# Tuning a minibinder against a ToxN/AbiQ family toxin

The target was a ToxN/AbiQ family toxin from a type III toxin-antitoxin system in Pasteurellaceae, possibly just one domain of it. Its binding site combined two helical stretches, bearing charged and hydrophobic side chains, with a largely polar loop.

Target sequence: MASNTLELYYIDDEYIRFLKQAGNNGVENNYAKADNQKPYLGVVLVVNTYKYFAPLSSPKAKYERMADSNPTVFKIIKGKDKKLLGVVRLNNMIPAPDTVLSRIEVNSISNQGYKNLLLSQRRIILSNAGRIQRKAEIMYDLVVNKKNEFYCKLSNNFSELEKSSDNYTKLESSE

Starting 63-residue minibinder: SIDDEIRIVKRLMREVIELFEALQELGEDDGGDISEEVDDIVMDLSDIYHRLNQMLEELERRR

Backbone model:
Amino acid sequence: MASNTLELYYIDDEYIRFLKQAGNNGVENNYAKADNQKPYLGVVLVVNTYKYFAPLSSPKAKYERMADSNPTVFKIIKGKDKKLLGVVRLNNMIPAPDTVLSRIEVNSISNQGYKNLLLSQRRIILSNAGRIQRKAEIMYDLVVNKKNEFYCKLSNNFSELEKSSDNYTKLESSE
Amino acid sequence: SIDDEIRIVKRLMREVIELFEALQELGEDDGGDISEEVDDIVMDLSDIYHRLNQMLEELERRR
Repeated sequence: MASNTLELYYIDDEYIRFLKQAGNNGVENNYAKADNQKPYLGVVLVVNTYKYFAPLSSPKAKYERMADSNPTVFKIIKGKDKKLLGVVRLNNMIPAPDTVLSRIEVNSISNQGYKNLLLSQRRIILSNAGRIQRKAEIMYDLVVNKKNEFYCKLSNNFSELEKSSDNYTKLESSE
Repeated sequence: SIDDEIRIVKRLMREVIELFEALQELGEDDGGDISEEVDDIVMDLSDIYHRLNQMLEELERRR
């Protein structure tokens, strides 16, 4: 069960496919290169009954250049050496029901390098939970309430995702 | 003047949106390596737009 505290999750393939098939073109593929399932950070935002989860991405030069205040991402930066460990991509966050979530047991990961990366990311994320959640709120507001033209084009259509998530939940109940 | 600066910043923000739309068209025509380059440029445009918007907010606060 997803709590309102920040944790790392995998999201079921069936749910991701359902969202994409419903026309939500901004929903990412559930697997990165080398068939690693994409981790999501949640709950980054609660709106009405919708719990939002944001994908994590590996560190890349393009993210290093971005301003810390840019609402589309939260940069996961290691303390005093300022090393970028990855980003939380808030413009690509999605709502998901508890039934499609699997909490990542980071300590059980066999690849030691990947395990150590996720442990470091989790520590920094937890230290910054309030900032991440405020940025998610800003991102949602820019798209849903302000209807800012650029951010609407750049981000998931949160209102359409919410409808798709409701439809998925209805199908689960009828089975 | 502050009003002239505001007008220019708003125009620049419009031009970023137009570049973004053109880049999306380019990415749609190719499913390979160009799509990754398009995504990189889109992220740069995102940051430019954000910085212009911060500039606009500061100018409007001073008006």

Every structure and binding outcome here is a computational prediction, and none came from an assay.

The binder's first helix lay against target residues E149, F150, K153 and L154. Its second helix also touched F150, and ran past the target's K62, R65 and the loop from M66 to T72. Each trial mutated the best design so far, called the template.

## Trial 1: I17L, F20M and Y49E

With I17L, F20M and Y49E, the binder was predicted to bind far worse. L17 kept isoleucine's contacts, but M20 lost the target's L154, and E49 lost tyrosine's hydrogen bond to target N148. Removing aromatic rings and adding charge beside the target's F150 probably hurt, though no single mutation could be blamed.

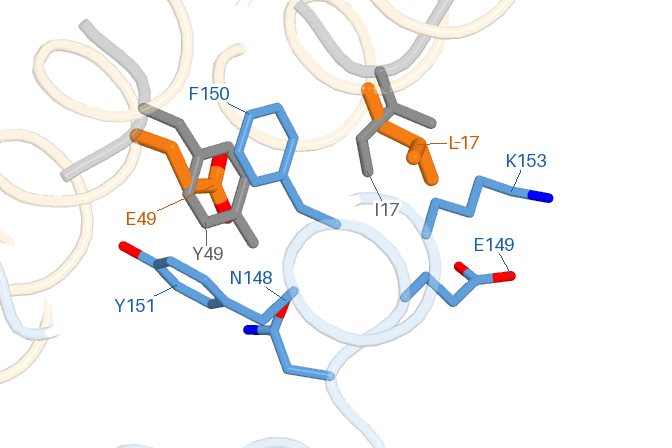
I17L and Y49E near target N148, F150 and Y151, with old side chains gray, new ones orange and target residues blue. Dashes in these pictures mark polar contacts in a single prediction; the discussion ignores those that don't recur across predictions.

## Trial 2: D47E

Versus the template, D47E bound about equally well in the model. On the second helix, glutamate preserved aspartate's hydrogen bonds to target N70 and the A67 backbone, and added packing against A67. The loop seemed to accept either acid, and the template kept D47.

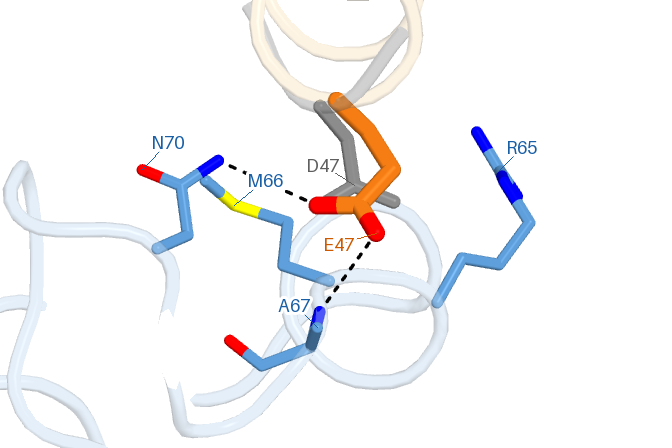
D47E beside target M66, A67 and N70.

## Trial 3: I17K, F20Q and R51Y

In simulations of the complex, the I17K, F20Q and R51Y variant was predicted to bind less favorably than the template. K17 formed a salt bridge with target E149 but left K153, while Q20 gained a hydrogen bond to the target's F150 backbone and lost L154. Y51 traded a bond to the target's R65 backbone for contact with A67. The new polar interactions may not have repaid the lost hydrophobic surface.

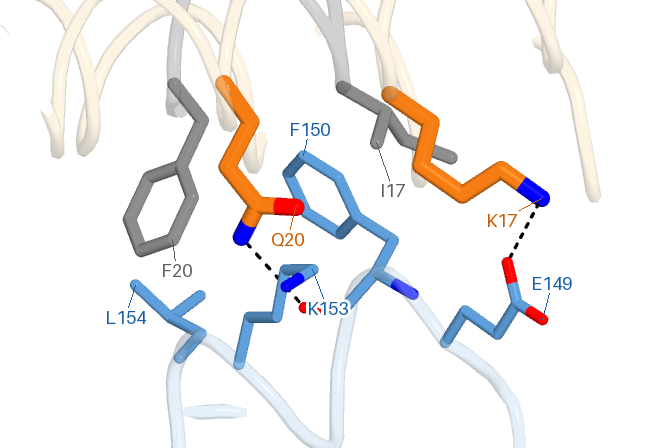
F20Q and I17K beside target E149, F150, K153 and L154.

## Trial 4: I17E, F20D and H50Q

After I17E, F20D and H50Q, the complex was expected to form far less readily. No reliable structure emerged, so the new contacts were unknown. Acids plausibly made poor partners for the target's F150, and the mutations also removed the histidine bonded to target S69 and N70.

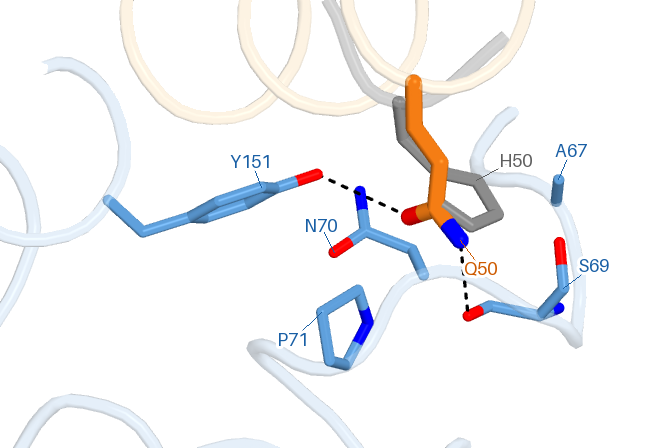
H50Q with target S69, N70 and P71.

## Trial 5: Y49R

Predicted binding by the Y49R variant trailed the template's by a wide margin. Tyrosine had rested against the target's F150 and Y151 while hydrogen bonding to N148. The variant could not be placed with confidence, but a flexible, charged arginine was probably ill suited to that aromatic patch.

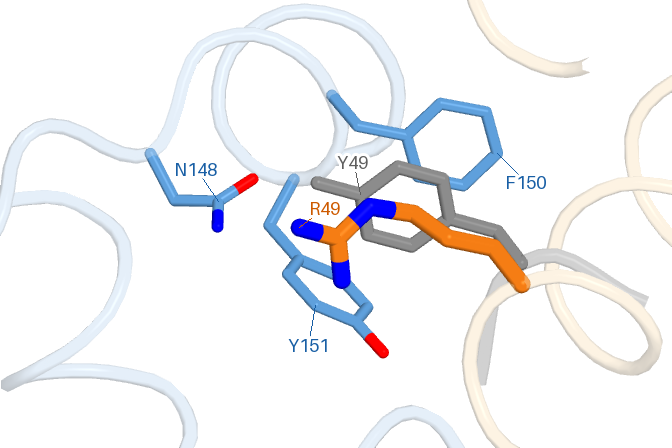
Y49R with target N148, F150 and Y151.

## Trial 6: I17M, D44Y and H50T

With I17M, D44Y and H50T, the binder was computed to bind much worse. M17 retained isoleucine's partners, and Y44 swapped a salt bridge with target R65 for packing on K62. T50 bonded to target Y151 but gave up histidine's hydrogen bonds to the loop, and binder D47 lost its bond to N70. That eroded polar network was a likely cause.

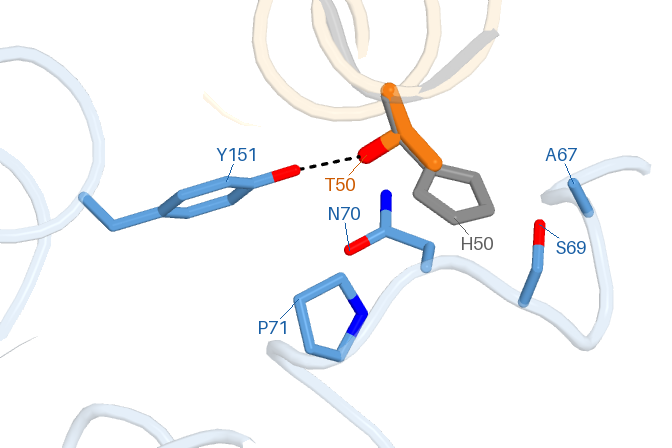
H50T among target S69, N70, P71 and Y151.

## Trial 7: I17M

Compared with the template, I17M alone bound worse in the prediction. Methionine touched the same target residues, E149, F150 and K153, so the contacts did not explain the drop. The stiffer, branched isoleucine may simply have fitted better.

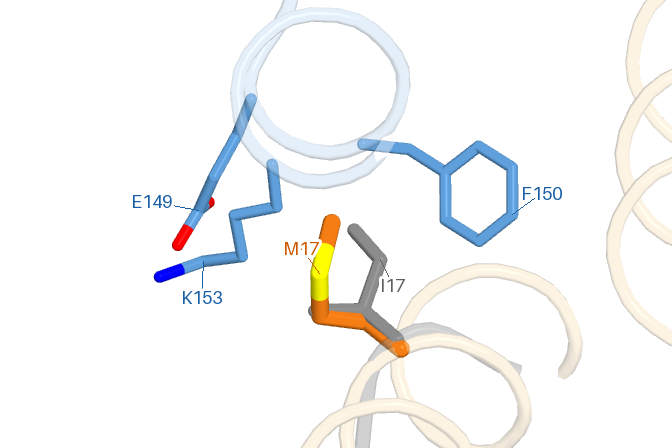
I17M against target E149, F150 and K153.

## Trial 8: R14A, E21A and Y49F

In simulations, the R14A, E21A and Y49F variant was computed to bind far less favorably than the template. The alanines removed the first helix's salt bridges to target E149 and K153. F49 stayed against the target's F150 and Y151 but could not hydrogen bond to N148. Any of these polar losses could have contributed.

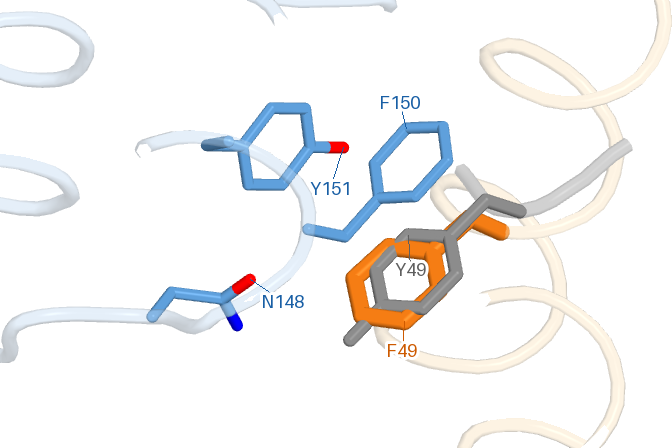
Y49F beside target N148, F150 and Y151.

## Trial 9: F20W

Once the binder carried F20W, the complex was predicted to form much less readily. Tryptophan still met target F150 and K153 but no longer L154. Binder S46 also lost contact with F150 as binder V16 gained it, suggesting that the bulkier ring disturbed how the helices sat.

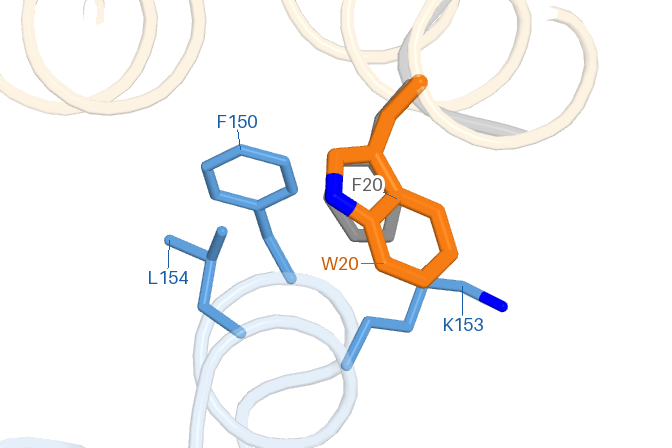
F20W against target F150, K153 and L154.

## Trial 10: V42T

Modelled binding by the V42T variant resembled the template's. Valine and the similarly shaped threonine both only grazed target L154 from the second helix, which probably explained why a hydroxyl mattered little. V42 stayed.

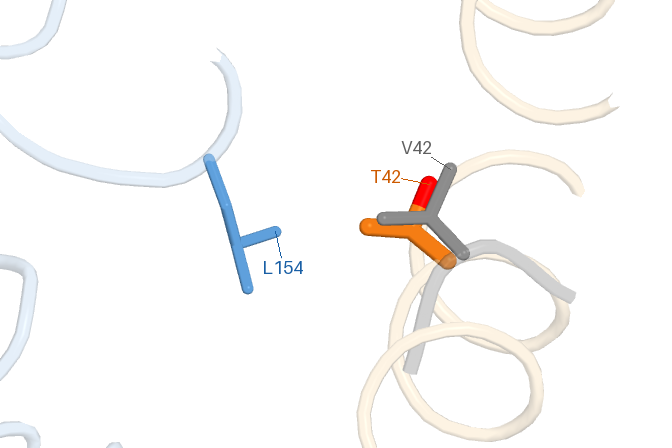
V42T near target L154.

## Trial 11: Y49F

With Y49F alone, the binder was expected to bind worse. The ring still lay against target F150 and Y151, but the hydrogen bond to N148 vanished, pointing to a real role for the hydroxyl. The steeper fall in trial 8 suggested that the alanine pair had carried its own cost.

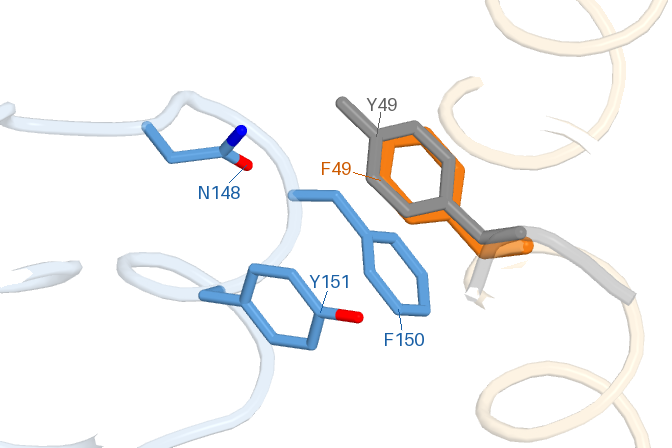
Y49F with target N148, F150 and Y151.

## Trial 12: S46N

Versus the template, S46N was predicted to bind better. On the second helix, serine had hydrogen bonded to target N70 and touched F150. Asparagine kept the N70 bond, added one to T72 and packed against L154 instead. Its longer amide side chain apparently reached loop partners that serine could not. This variant became the template.

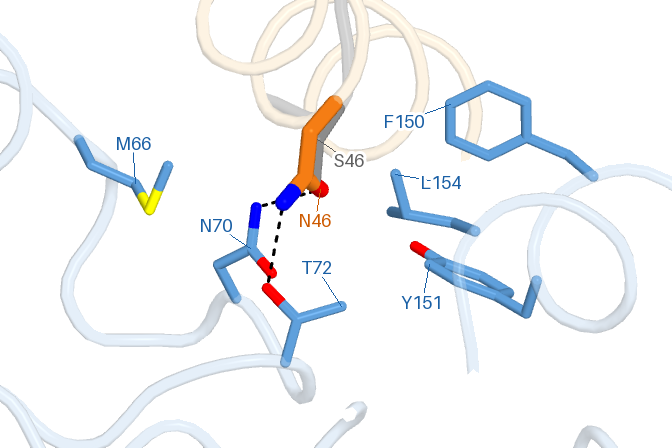
S46N among target N70, T72, F150 and L154.

## Trial 13: E21N

In simulations, the E21N variant was predicted to bind about as favorably as the new template. Glutamate had formed a salt bridge with target K153 while sitting near the like-charged E149. Asparagine hydrogen bonded to K153 instead, so losing both attraction and repulsion may have evened out. E21 was retained.

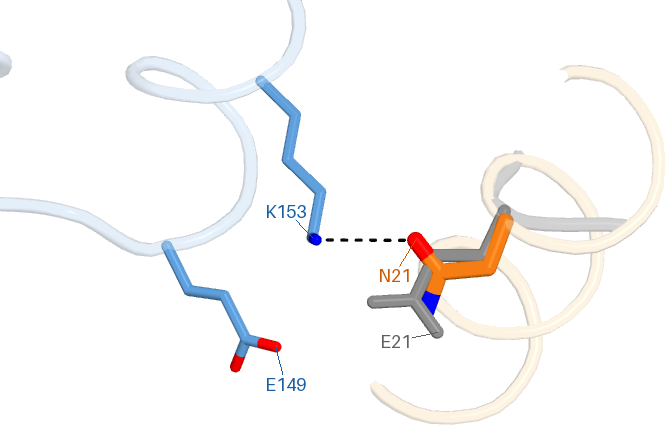
E21N near target E149 and K153.

## Trial 14: L45I

After L45I, the complex was computed to form about as readily as before. Leucine had only brushed target F150, whereas isoleucine packed against it. The closer contact brought no evident benefit, and the mutation was not carried forward.

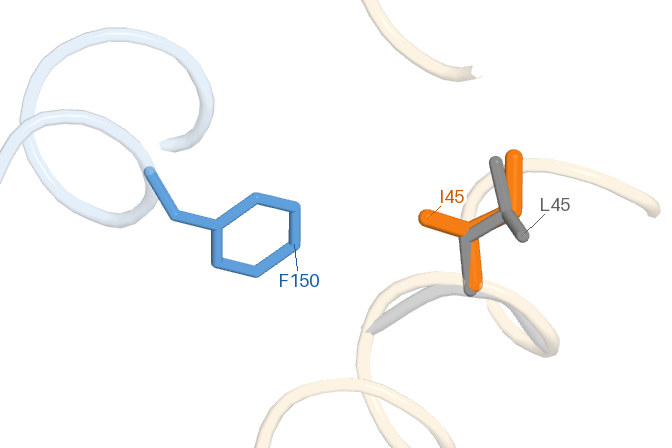
L45I beside target F150.

## Trial 15: N46S, D47F and Q54L

Predicted binding by the N46S, D47F and Q54L variant fell far behind the template's. Restoring serine undid trial 12, this time without even a bond to target N70. F47 lay against target K62 and M66 but lost aspartate's bonds to A67 and N70, and L54 lost glutamine's bond to target S69. The loop appeared to need polar partners.

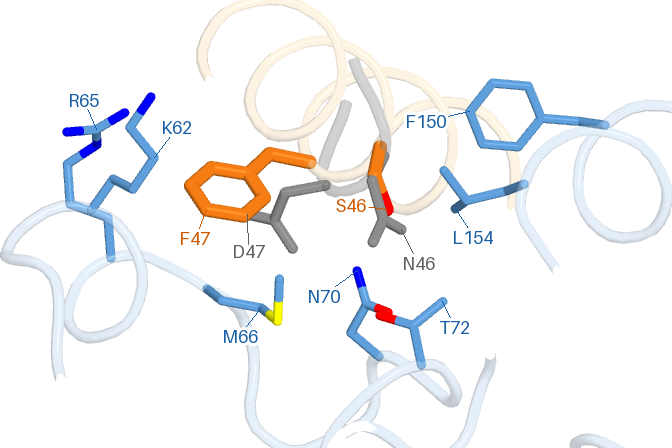
N46S and D47F among target K62, M66, N70 and T72.

## Trial 16: N46L

With N46L, the binder was predicted to bind far worse. Leucine nestled against target T72, F150, Y151 and L154 but could not hydrogen bond to N70 or T72. Since leucine and asparagine are similar in size, polarity seemed to matter more here than extra packing.

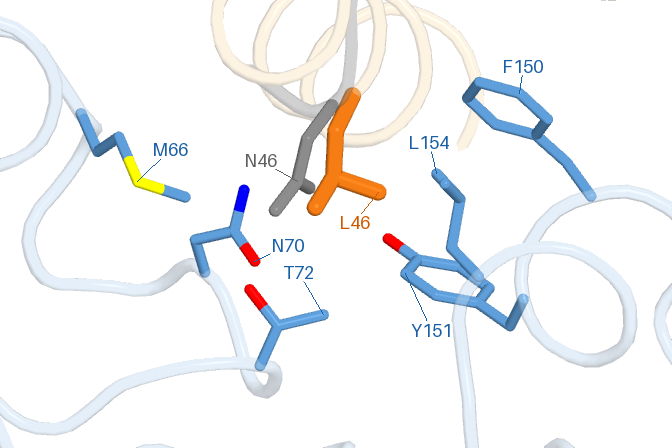
N46L among target N70, T72, F150, Y151 and L154.

## Trial 17: H50N

Relative to the template, H50N bound worse in the model. Asparagine still bonded to target S69 but lost histidine's contact with P71 and its bond to the N70 backbone. Binder D47 also lost its hydrogen bonds to the loop, suggesting that the histidine ring helped hold this region in place.

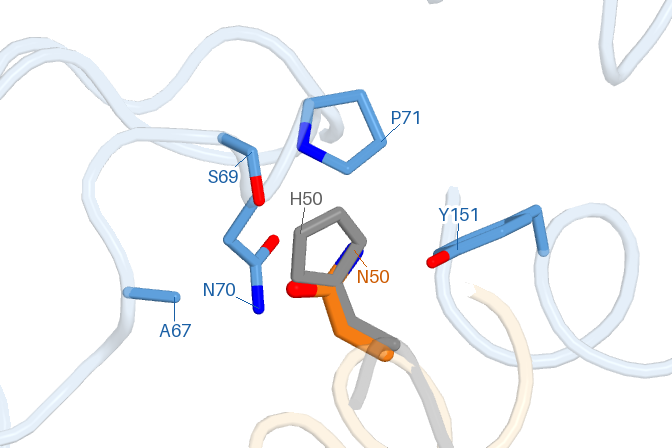
H50N beside target A67, S69, N70 and P71.

## Trial 18: F20Y, M43E and D47E

In simulations, the F20Y, M43E and D47E variant was predicted to bind more favorably than the template. Y20 left target L154 but stayed on F150 and K153, adding a hydrogen bond to the K153 backbone. E43 kept methionine's contacts with target K62 and Y63, placing a negative charge near the lysine. E47 preserved aspartate's bonds to the loop and added packing on target A67.

D47E alone had been neutral on the earlier template, which hinted that the gain involved the other mutations, though neither was isolated. All three entered the template.

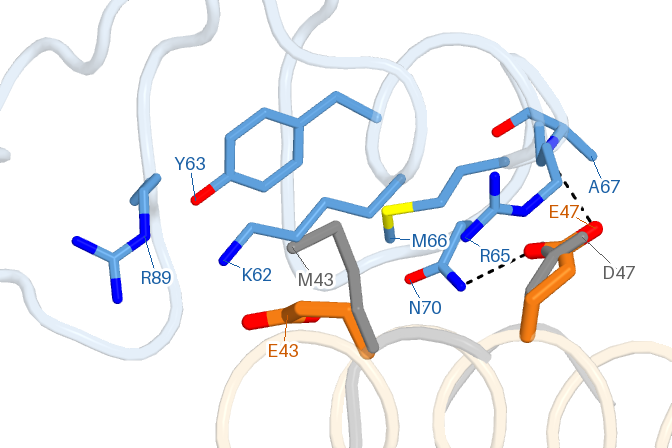
D47E and M43E near target K62, Y63, A67 and N70.

## Trial 19: R14K, I17V and E21D

After R14K, I17V and E21D, the complex was expected to form about as readily as the template's. K14 lost arginine's salt bridge with target E149, while V17 kept isoleucine's contacts and D21 still paired with target K153. The E149 bridge seemed dispensable in this combination, and the template was left unchanged.

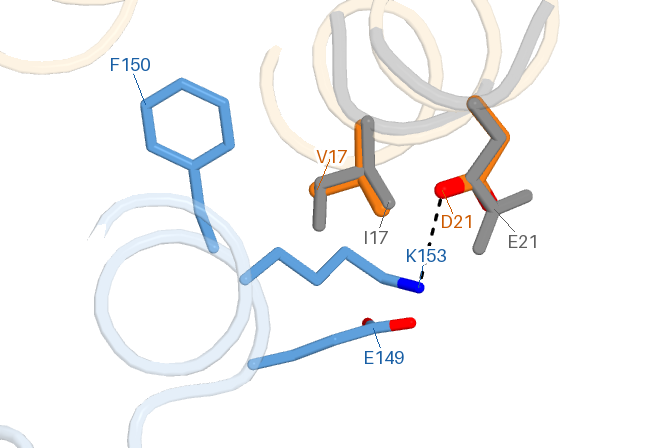
I17V and E21D beside target E149, F150 and K153.

## The final design

The best design came from trial 18 and carried F20Y, M43E, S46N and D47E. It was predicted to bind far better than the starting binder, with a confidently modelled interface.

Final sequence: SIDDEIRIVKRLMREVIELYEALQELGEDDGGDISEEVDDIVEDLNEIYHRLNQMLEELERRR

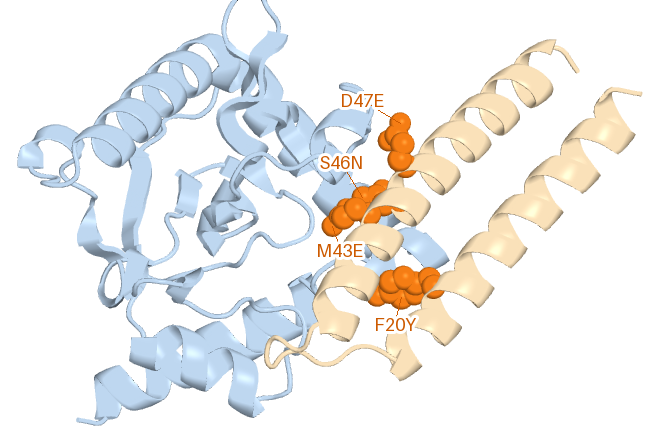
The final complex, with the target pale blue, the binder pale orange and side chains that differ from the start as orange spheres.

## What this target wants from a binder

Around the target's F150, the predictions favored a branched hydrophobic residue at binder position 17 and a single aromatic ring at 20, tyrosine in the best design. They also favored tyrosine at 49, whose hydroxyl reached target N148.

Along the target's loop, they favored hydrogen bonding side chains: asparagine at binder position 46, either acid at 47 and histidine at 50. The best design also set acids at 40, 43 and 44 against the target's K62 and R65, though their separate value was untested. Binder positions 14, 21, 42 and 45 tolerated mild substitutions.

The predictions argued against methionine at 17, tryptophan at 20, charge at 49 and smaller side chains at 50. They also disfavored trading hydrogen bonds to the loop for hydrophobic packing, even when the new side chain touched more of the target.